# Editing a minibinder against a PiggyBac transposable element-derived protein

The binder covers a target surface of helices and adjoining loops, where leucine, isoleucine and valine side chains lie among charged ones. The target is a PiggyBac transposable element-derived protein domain-containing protein from Bacillales, possibly just one domain of it. All structures and outcomes here are model predictions, plausible but untested.

Target sequence: MNTIPQSIIQSKYLMGTLNLFLKHHKLRRYCSNQYIDVVNETINVSALKRISRPWSKSEKFMLALALHLYNESNKVNLSDMDCLDDVNKRLAFEAIHLRFQ

Starting binder, 88 residues: QEAYRKGLKKILKLIFKLVNASEEEFVEVKEELSEAIDEMLKELKESGNEELYSHVDMLREIFEFNVGNRKLEKKEEKEEEEEEEEKN

This is the structural model for those sequences.
């Protein structure tokens, strides 16, 4: 019982995770069925982690945050927020607020 | 709940299509997406489902963000291309 299947269509996950994917300049490039399967209501975490290997620290953190808000087993280190510029910091706080409001 | 879920999937598919749309596709997808959002908001308001209404209203905000951001990105791309051509 410690793992309940998550769906991106559930409203609280929609609020945080998809807000990041649809607004962040890099994550927006991956709003397609290969990475986010709207029909099956899943996110291809392994594919996203694989494609993100060469990304900047900031971009990797934003992906990790989006995945954490979708599935709590994907952990983030909040001290990594120090690498975010003002725009991405605001996006990160917005997504957290939407997810937990 | 199943009707809401189907409507939400339709809206999400259209948002993904909007983000990936060519210049020719954008206007048609924007109009189709706007109609789908407005219809769902109307149905949720009439049913009194305030929680789901607020969630679909957030999708409307994301839609408007992407419409505005796309116009800004296209303007910036045009200016960069013109500057490069002038330097050449």
């Amino acid at each position: 019982m410690n793992t309940i299947p998550q769906s991106i269509i559930q409203s609280k996950y929609l609020m945080g995770t998809l807000n990041l994917f649809l607004k962040h300049h890099k994550l927006r490039r991956y709003c397609s069925n290969q990475y986010i399967d709207v029909v099956n209501e899943t996110i291809n975490v392994s594919a996203l982690k694989r494609i993100s290997r060469p990304w900047s620290k900031s971009e990797k953190f934003m992906l990790a945050l989006a995945l954490h808000l979708y599935n709590e087993s994907n952990k983030v280190n909040l001290s990594d927020m120090d690498c975010l510029d003002d725009v991405n910091k605001r996006l990160a706080f917005e997504a957290i607020h939407l997810r937990f409001q | 709940q199943e009707a809401y879920r189907k409507g939400l999937k339709k809206i999400l598919k259209l948002i993904f299509k909007l983000v990936n749309a060519s210049e020719e596709e954008f206007v048609e997808v924007k109009e189709e997406l706007s109609e789908a959002i407005d219809e769902m908001l109307k149905e949720l308001k009439e049913s009194g489902n305030e929680e789901l209404y607020s969630h679909v209203d957030m999708l409307r905000e994301i839609f408007e963000f992407n419409v505005g951001n796309r116009k800004l990105e296209k303007k910036e791309e045009k200016e960069e291309e013109e500057e490069e051509e002038e330097k050449n």

Every edit is made in the binder, on the running best, which is initially the starting design.

## L8A + L52R

Problem: Leu8, in helix 1, rests against target Ile9; Leu52, in helix 3, makes no lasting target contact. How does L8A + L52R affect the predicted favourability of binding?

Solution: It goes down, and the starting design stays. Neither new residue holds the target, and binder His55 loses target Met15. Those losses may outweigh binder Phe16's new contacts with target Leu18 and Ser32.

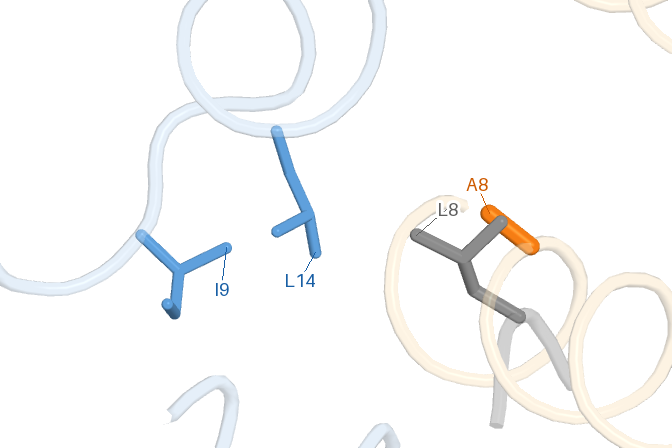
L8A near target Ile9 and Leu14, with the old side chain gray, the new one orange and target residues blue. The close-ups each come from a single predicted structure, whose polar contacts are dashed; the discussion ignores those that don't recur across predictions.

## L8A + L12I + H55T

Problem: Leu8 touches target Ile9, Leu12 meets target Ile9, Leu18 and Val38, and His55 lies against target Met15. Would this variant be predicted to bind more weakly or more strongly?

Solution: More strongly, and all three edits carry forward. Ala8 loses its contact, but Ile12 adds target Leu14, while Thr55 hydrogen-bonds to target Ser11 and touches Leu14 and Met15 there. These branched side chains may fit better, though neither is tested alone.

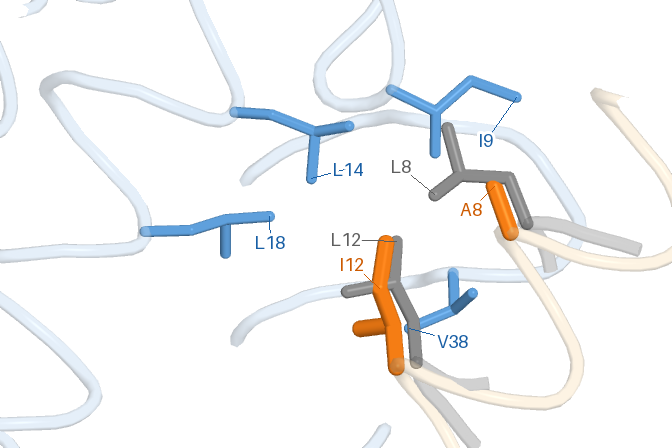
L12I and L8A beside target Ile9, Leu14, Leu18 and Val38.

## I15T + F16L + I62H

Problem: Ile15, Phe16 and Ile62 converge on target Leu22; Phe16 also reaches target Cys31, Ser32, Ile36 and Val38. Should we expect these edits to change binding?

Solution: Yes, much for the worse, and they are dropped. The model finds no reliable placement for the binder. A smaller residue and two more polar ones probably disrupt the hydrophobic cover over target Leu22.

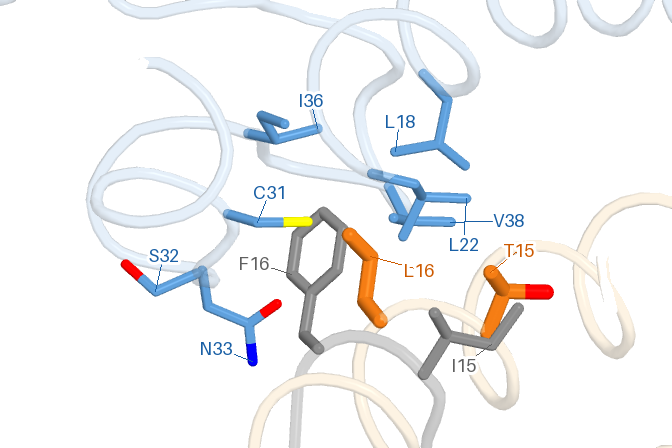
F16L and I15T near target Leu22, Cys31, Ile36 and Val38.

## K9M + I12L + F65Y

Problem: Lys9 touches target Val38, hydrogen-bonds to the target's Val39 backbone and forms a salt bridge with its Glu41. Ile12 sits among target Ile9, Leu14, Leu18 and Val38, and Phe65 against target Lys23. Is this variant estimated to strengthen, weaken or preserve binding?

Solution: It greatly weakens it, by this estimate, and is discarded. No dependable complex emerges. Methionine cannot form lysine's salt bridge, but the other edits could also be responsible.

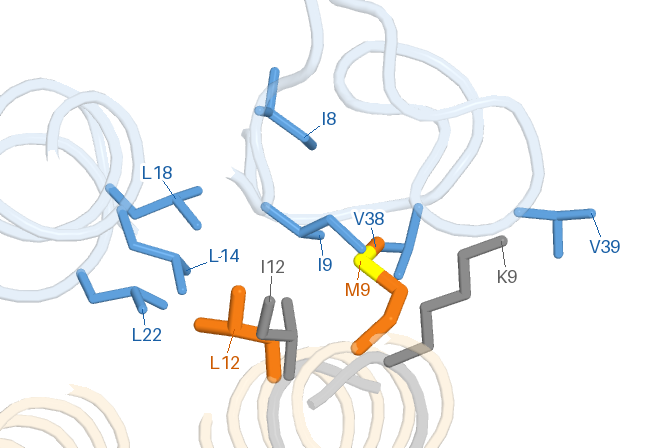
K9M and I12L, overlaid on the earlier design's pose, near target Ile9, Leu18 and Val38.

## L59Q + N69S

Problem: In helix 3, Leu59 contacts target Leu14 and Asn69 grazes target Arg28. Is predicted binding diminished in this variant?

Solution: Yes, severely, so the running best stands. The binder's position becomes uncertain. A polar amide replacing leucine beside a hydrophobic patch is the likelier cause.

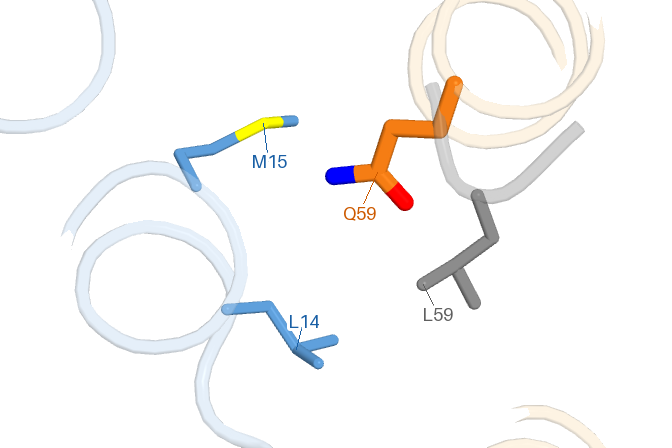
L59Q, overlaid on the earlier design's pose, near target Leu14 and Met15.

## Y4E + N20A + I62G

Problem: Tyr4 brushes target Ile9 and Leu14, Asn20 hydrogen-bonds to the backbone of target Cys31, and Ile62 leans on target Leu22. What happens to the computed favourability of binding?

Solution: It falls steeply, and the edits are dropped. The model cannot settle on an arrangement. Alanine lacks asparagine's amide, and glycine removes hydrophobic bulk and tends to loosen helices; either could contribute.

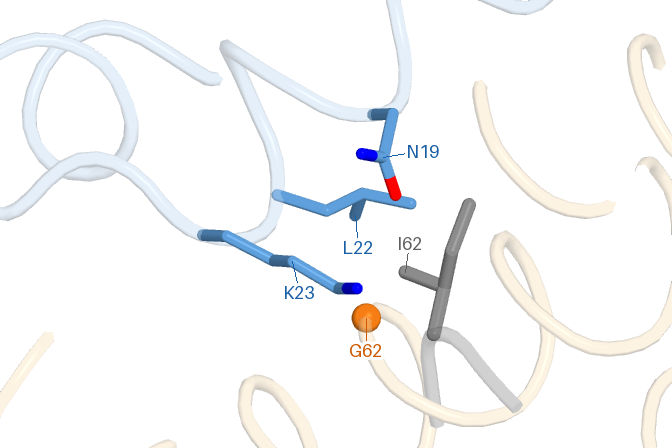
I62G beside target Asn19, Leu22 and Lys23.

## I15L

Problem: Ile15, in helix 1, sits against target Leu22. Would leucine here be expected to bind more weakly or more strongly?

Solution: More strongly, so I15L joins the running best. Leu15 touches the same target residue, leaving the gain unexplained by contacts. Leucine's shape or greater preference for helices may help.

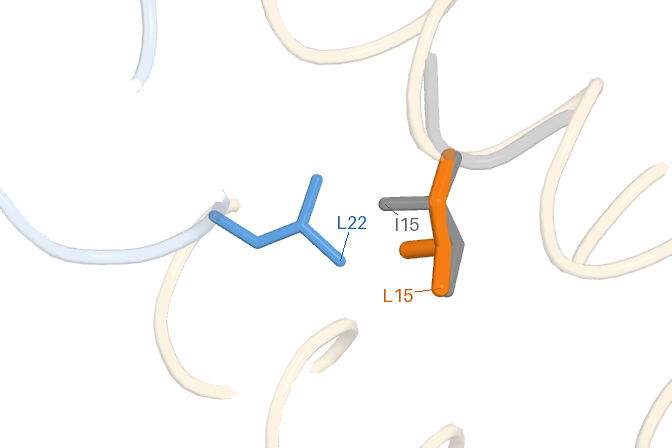
I15L beside target Leu22.

## K9Y + L52R

Problem: Lys9 contacts target Val38, the Val39 backbone and Glu41, the last through a salt bridge. Leu52 only skims target Ile9. Should we expect binding to stay intact or change?

Solution: It is predicted to improve, and both edits are kept. Tyr9 lies against target Ile9, Val38 and Val39 and hydrogen-bonds to Glu41; Arg52 has no lasting contact. The ring and hydroxyl plausibly suit this mixed hydrophobic and acidic loop, though K9Y is not isolated.

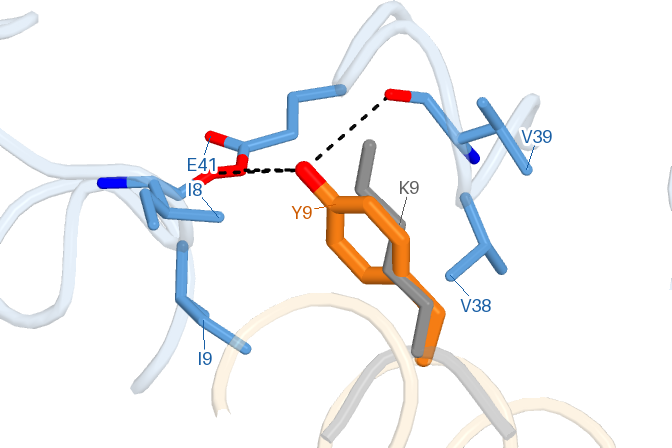
K9Y near target Ile9, Val38, Val39 and Glu41.

## F16I + N20R

Problem: Phe16 spans target Leu18, Leu22, Cys31, Ser32, Ile36 and Val38, while Asn20 bonds to the backbone of target Cys31. What is the best estimate of this pair's effect on binding?

Solution: A large predicted weakening, so neither is kept. Ile16 reaches only target Cys31, and Arg20 trades the hydrogen bond for contact with target Ser32. Binder Val19 also loses its contacts. Isoleucine seems too small to replace the ring.

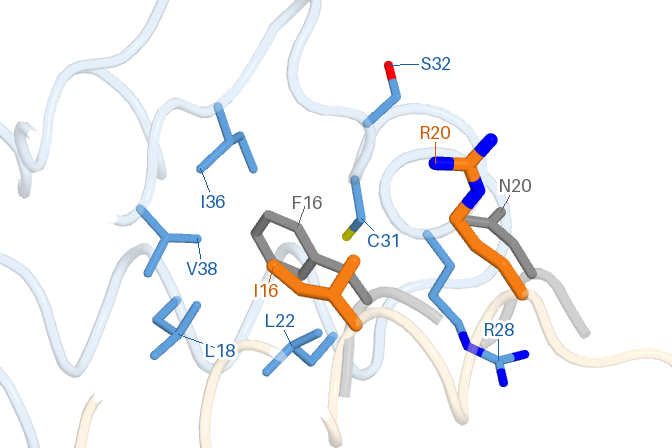
F16I and N20R near target Leu22, Cys31, Ser32 and Ile36.

## D38N + E64N

Problem: Binder Asp38, in helix 2, and Glu64, in helix 3, have no lasting target contact. Is modelled binding diminished by these edits?

Solution: No, it is about the same, and the running best stays. Neither asparagine engages the target, which probably explains why losing the charges matters little.

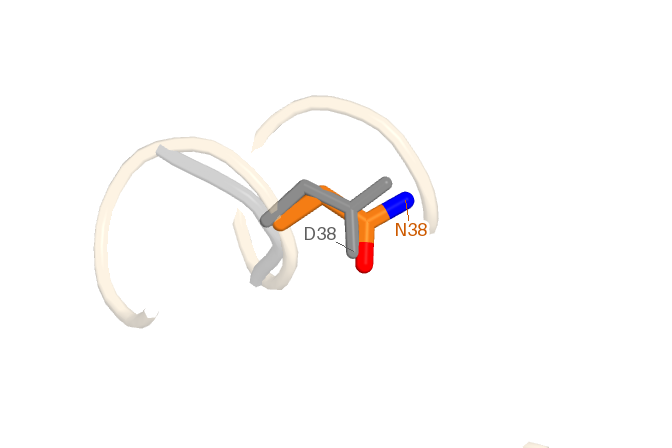
D38N, with no target residue close enough to draw.

## Y9K + F65T

Problem: Tyr9 covers the target loop around Val38 and hydrogen-bonds to its Glu41; Phe65 rests on target Lys23. How does the predicted favourability of binding respond?

Solution: It drops sharply, and both edits are discarded. Lys9 regains its salt bridge and Thr65 hydrogen-bonds to target Lys23, but the binder shifts and its Glu61 loses a salt bridge to that lysine. Since Lys9 served in earlier running bests, losing Phe65 may matter more.

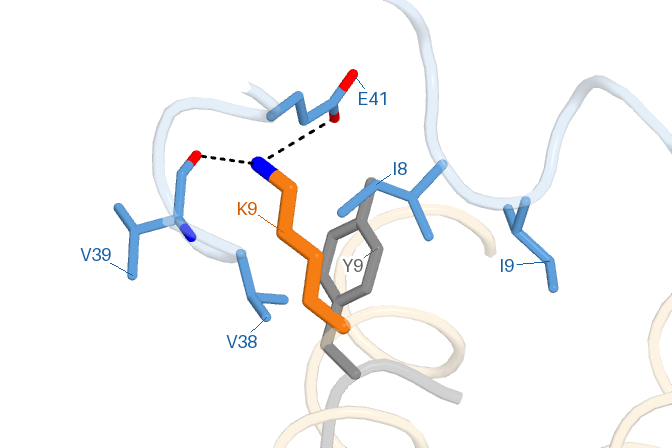
Y9K near target Val38, Val39 and Glu41.

## E76A

Problem: Glu76, in helix 3, has no steady target partner. Would the E76A variant be predicted to bind more weakly or more strongly?

Solution: Probably neither; it is roughly equal and is not kept. Ala76 likewise has no partner, suggesting this position contributes little.

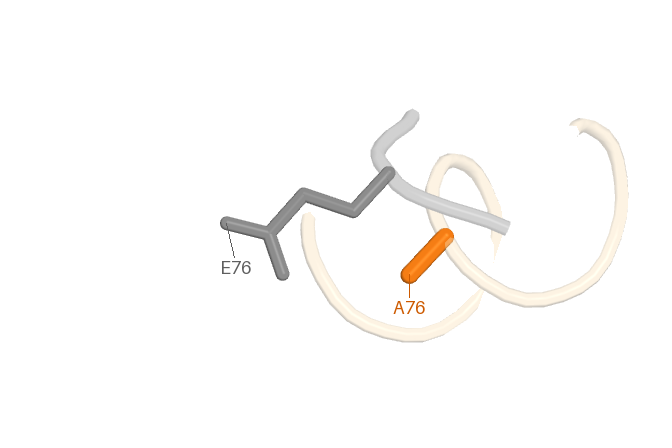
E76A, with no target residue within drawing range.

## V19A + E61D + N69A

Problem: Val19 touches target Leu22 and Cys31. Glu61 pairs with target Lys23 while lying near the like-charged target Glu94, and Asn69 grazes target Arg28. Should we expect binding to change?

Solution: Yes, for the worse, so the edits are dropped. Asp61 keeps the salt bridge and Ala69 the faint contact, but Ala19 only brushes target Leu22 and Arg28. Lost hydrophobic bulk at position 19 is a likely cause.

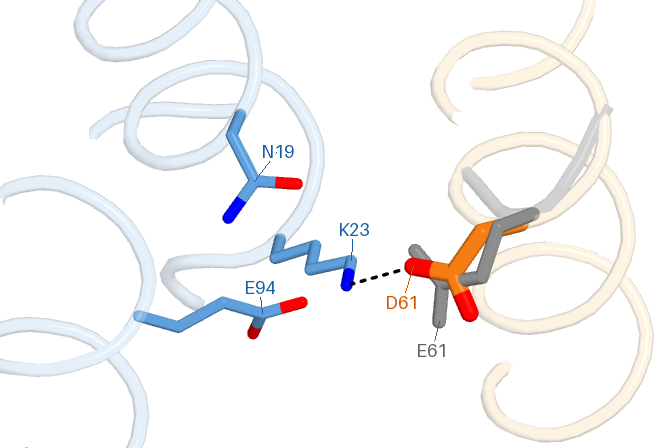
E61D near target Asn19, Lys23 and Glu94.

## Q1F + Y9F + I62T

Problem: Gln1, at the binder's tip, has no lasting target contact. Tyr9 hydrogen-bonds to target Glu41, and Ile62 meets target Asn19 and Leu22. Is binding estimated to strengthen, weaken or hold?

Solution: It weakens greatly, by this estimate, and the running best stands. Phe1 finds no partner, Phe9 loses target Glu41, and binder Val19 loses its contacts. Thr62 hydrogen-bonds to target Asn19 and still touches Leu22. The missing hydroxyl at 9 and added polarity at 62 may both cost something.

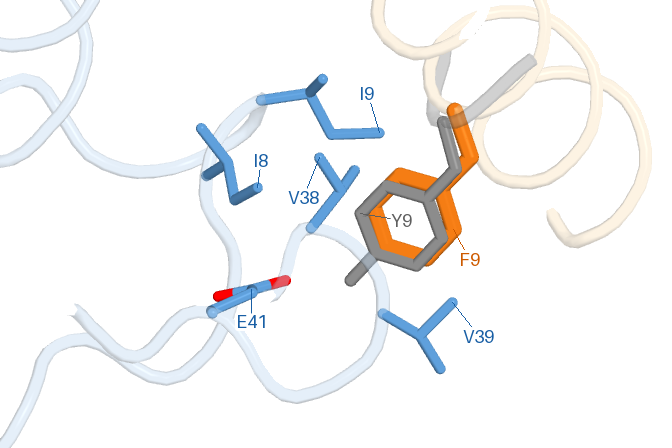
Y9F near target Ile8, Val38, Val39 and Glu41.

## F65L

Problem: Phe65, in helix 3, lies against target Lys23. Is predicted binding diminished in the F65L variant?

Solution: Yes, greatly, and Phe65 stays. Leu65 holds no target residue, the binder shifts, and its Glu61 loses the salt bridge to target Lys23. As F65T + Y9K also suggests, the ring may steady that lysine.

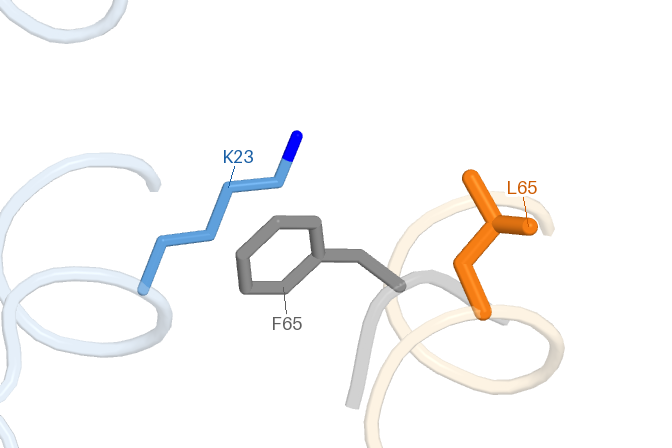
F65L beside target Lys23.

## R5V

Problem: Arg5, in helix 1, has no lasting target contact in the running best. How does R5V affect the computed favourability of binding?

Solution: It is essentially unaffected, and the edit is not kept. Val5 just brushes target Ser7 and binder Lys13 loses target Val38, apparently with little net effect.

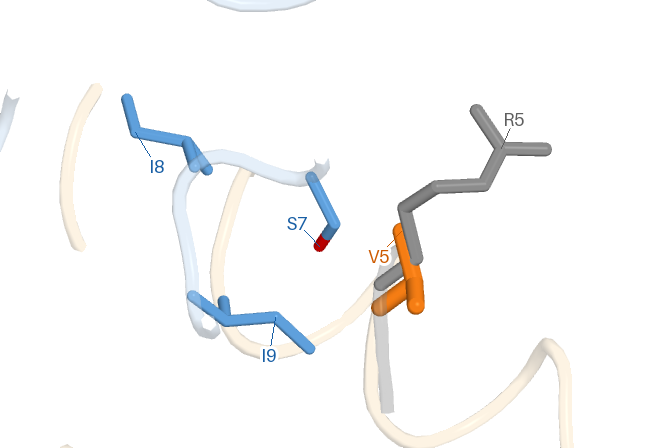
R5V near target Ser7, Ile8 and Ile9.

## The resulting design

The overall best carries L8A + K9Y + L12I + I15L + L52R + H55T. It is predicted to bind far better than the start, with a confidently modelled interface.

Final sequence: QEAYRKGAYKIIKLLFKLVNASEEEFVEVKEELSEAIDEMLKELKESGNEERYSTVDMLREIFEFNVGNRKLEKKEEKEEEEEEEEKN

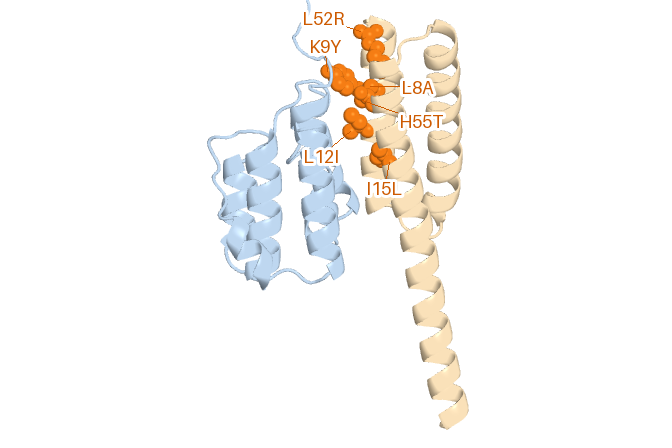
The whole final complex, with the target pale blue, the binder pale orange and side chains that differ from the start as orange spheres.

## What this target wants

The predictions favour an interface carried by binder helices 1 and 3. Hydrophobic Leu15, Phe16, Val19 and Ile62 surround target Leu22, while Ile12, Met58 and Leu59 cover the patch around target Ile9, Met15 and Leu18. Tyrosine at binder position 9 offers the target loop both a ring and a hydrogen bond to Glu41.

Target Lys23 appears to want binder Phe65 alongside an acidic residue at 61. Binder Asn20 and Asn66 bond to the target backbone, and Glu73 pairs with target Arg28.

The predictions argue against shrinking the rings at binder positions 16 and 65, trimming 19, or making 15, 59 and 62 polar, although only F65L among these is tested alone. The edits tried at binder positions 5, 38, 64 and 76 make little predicted difference.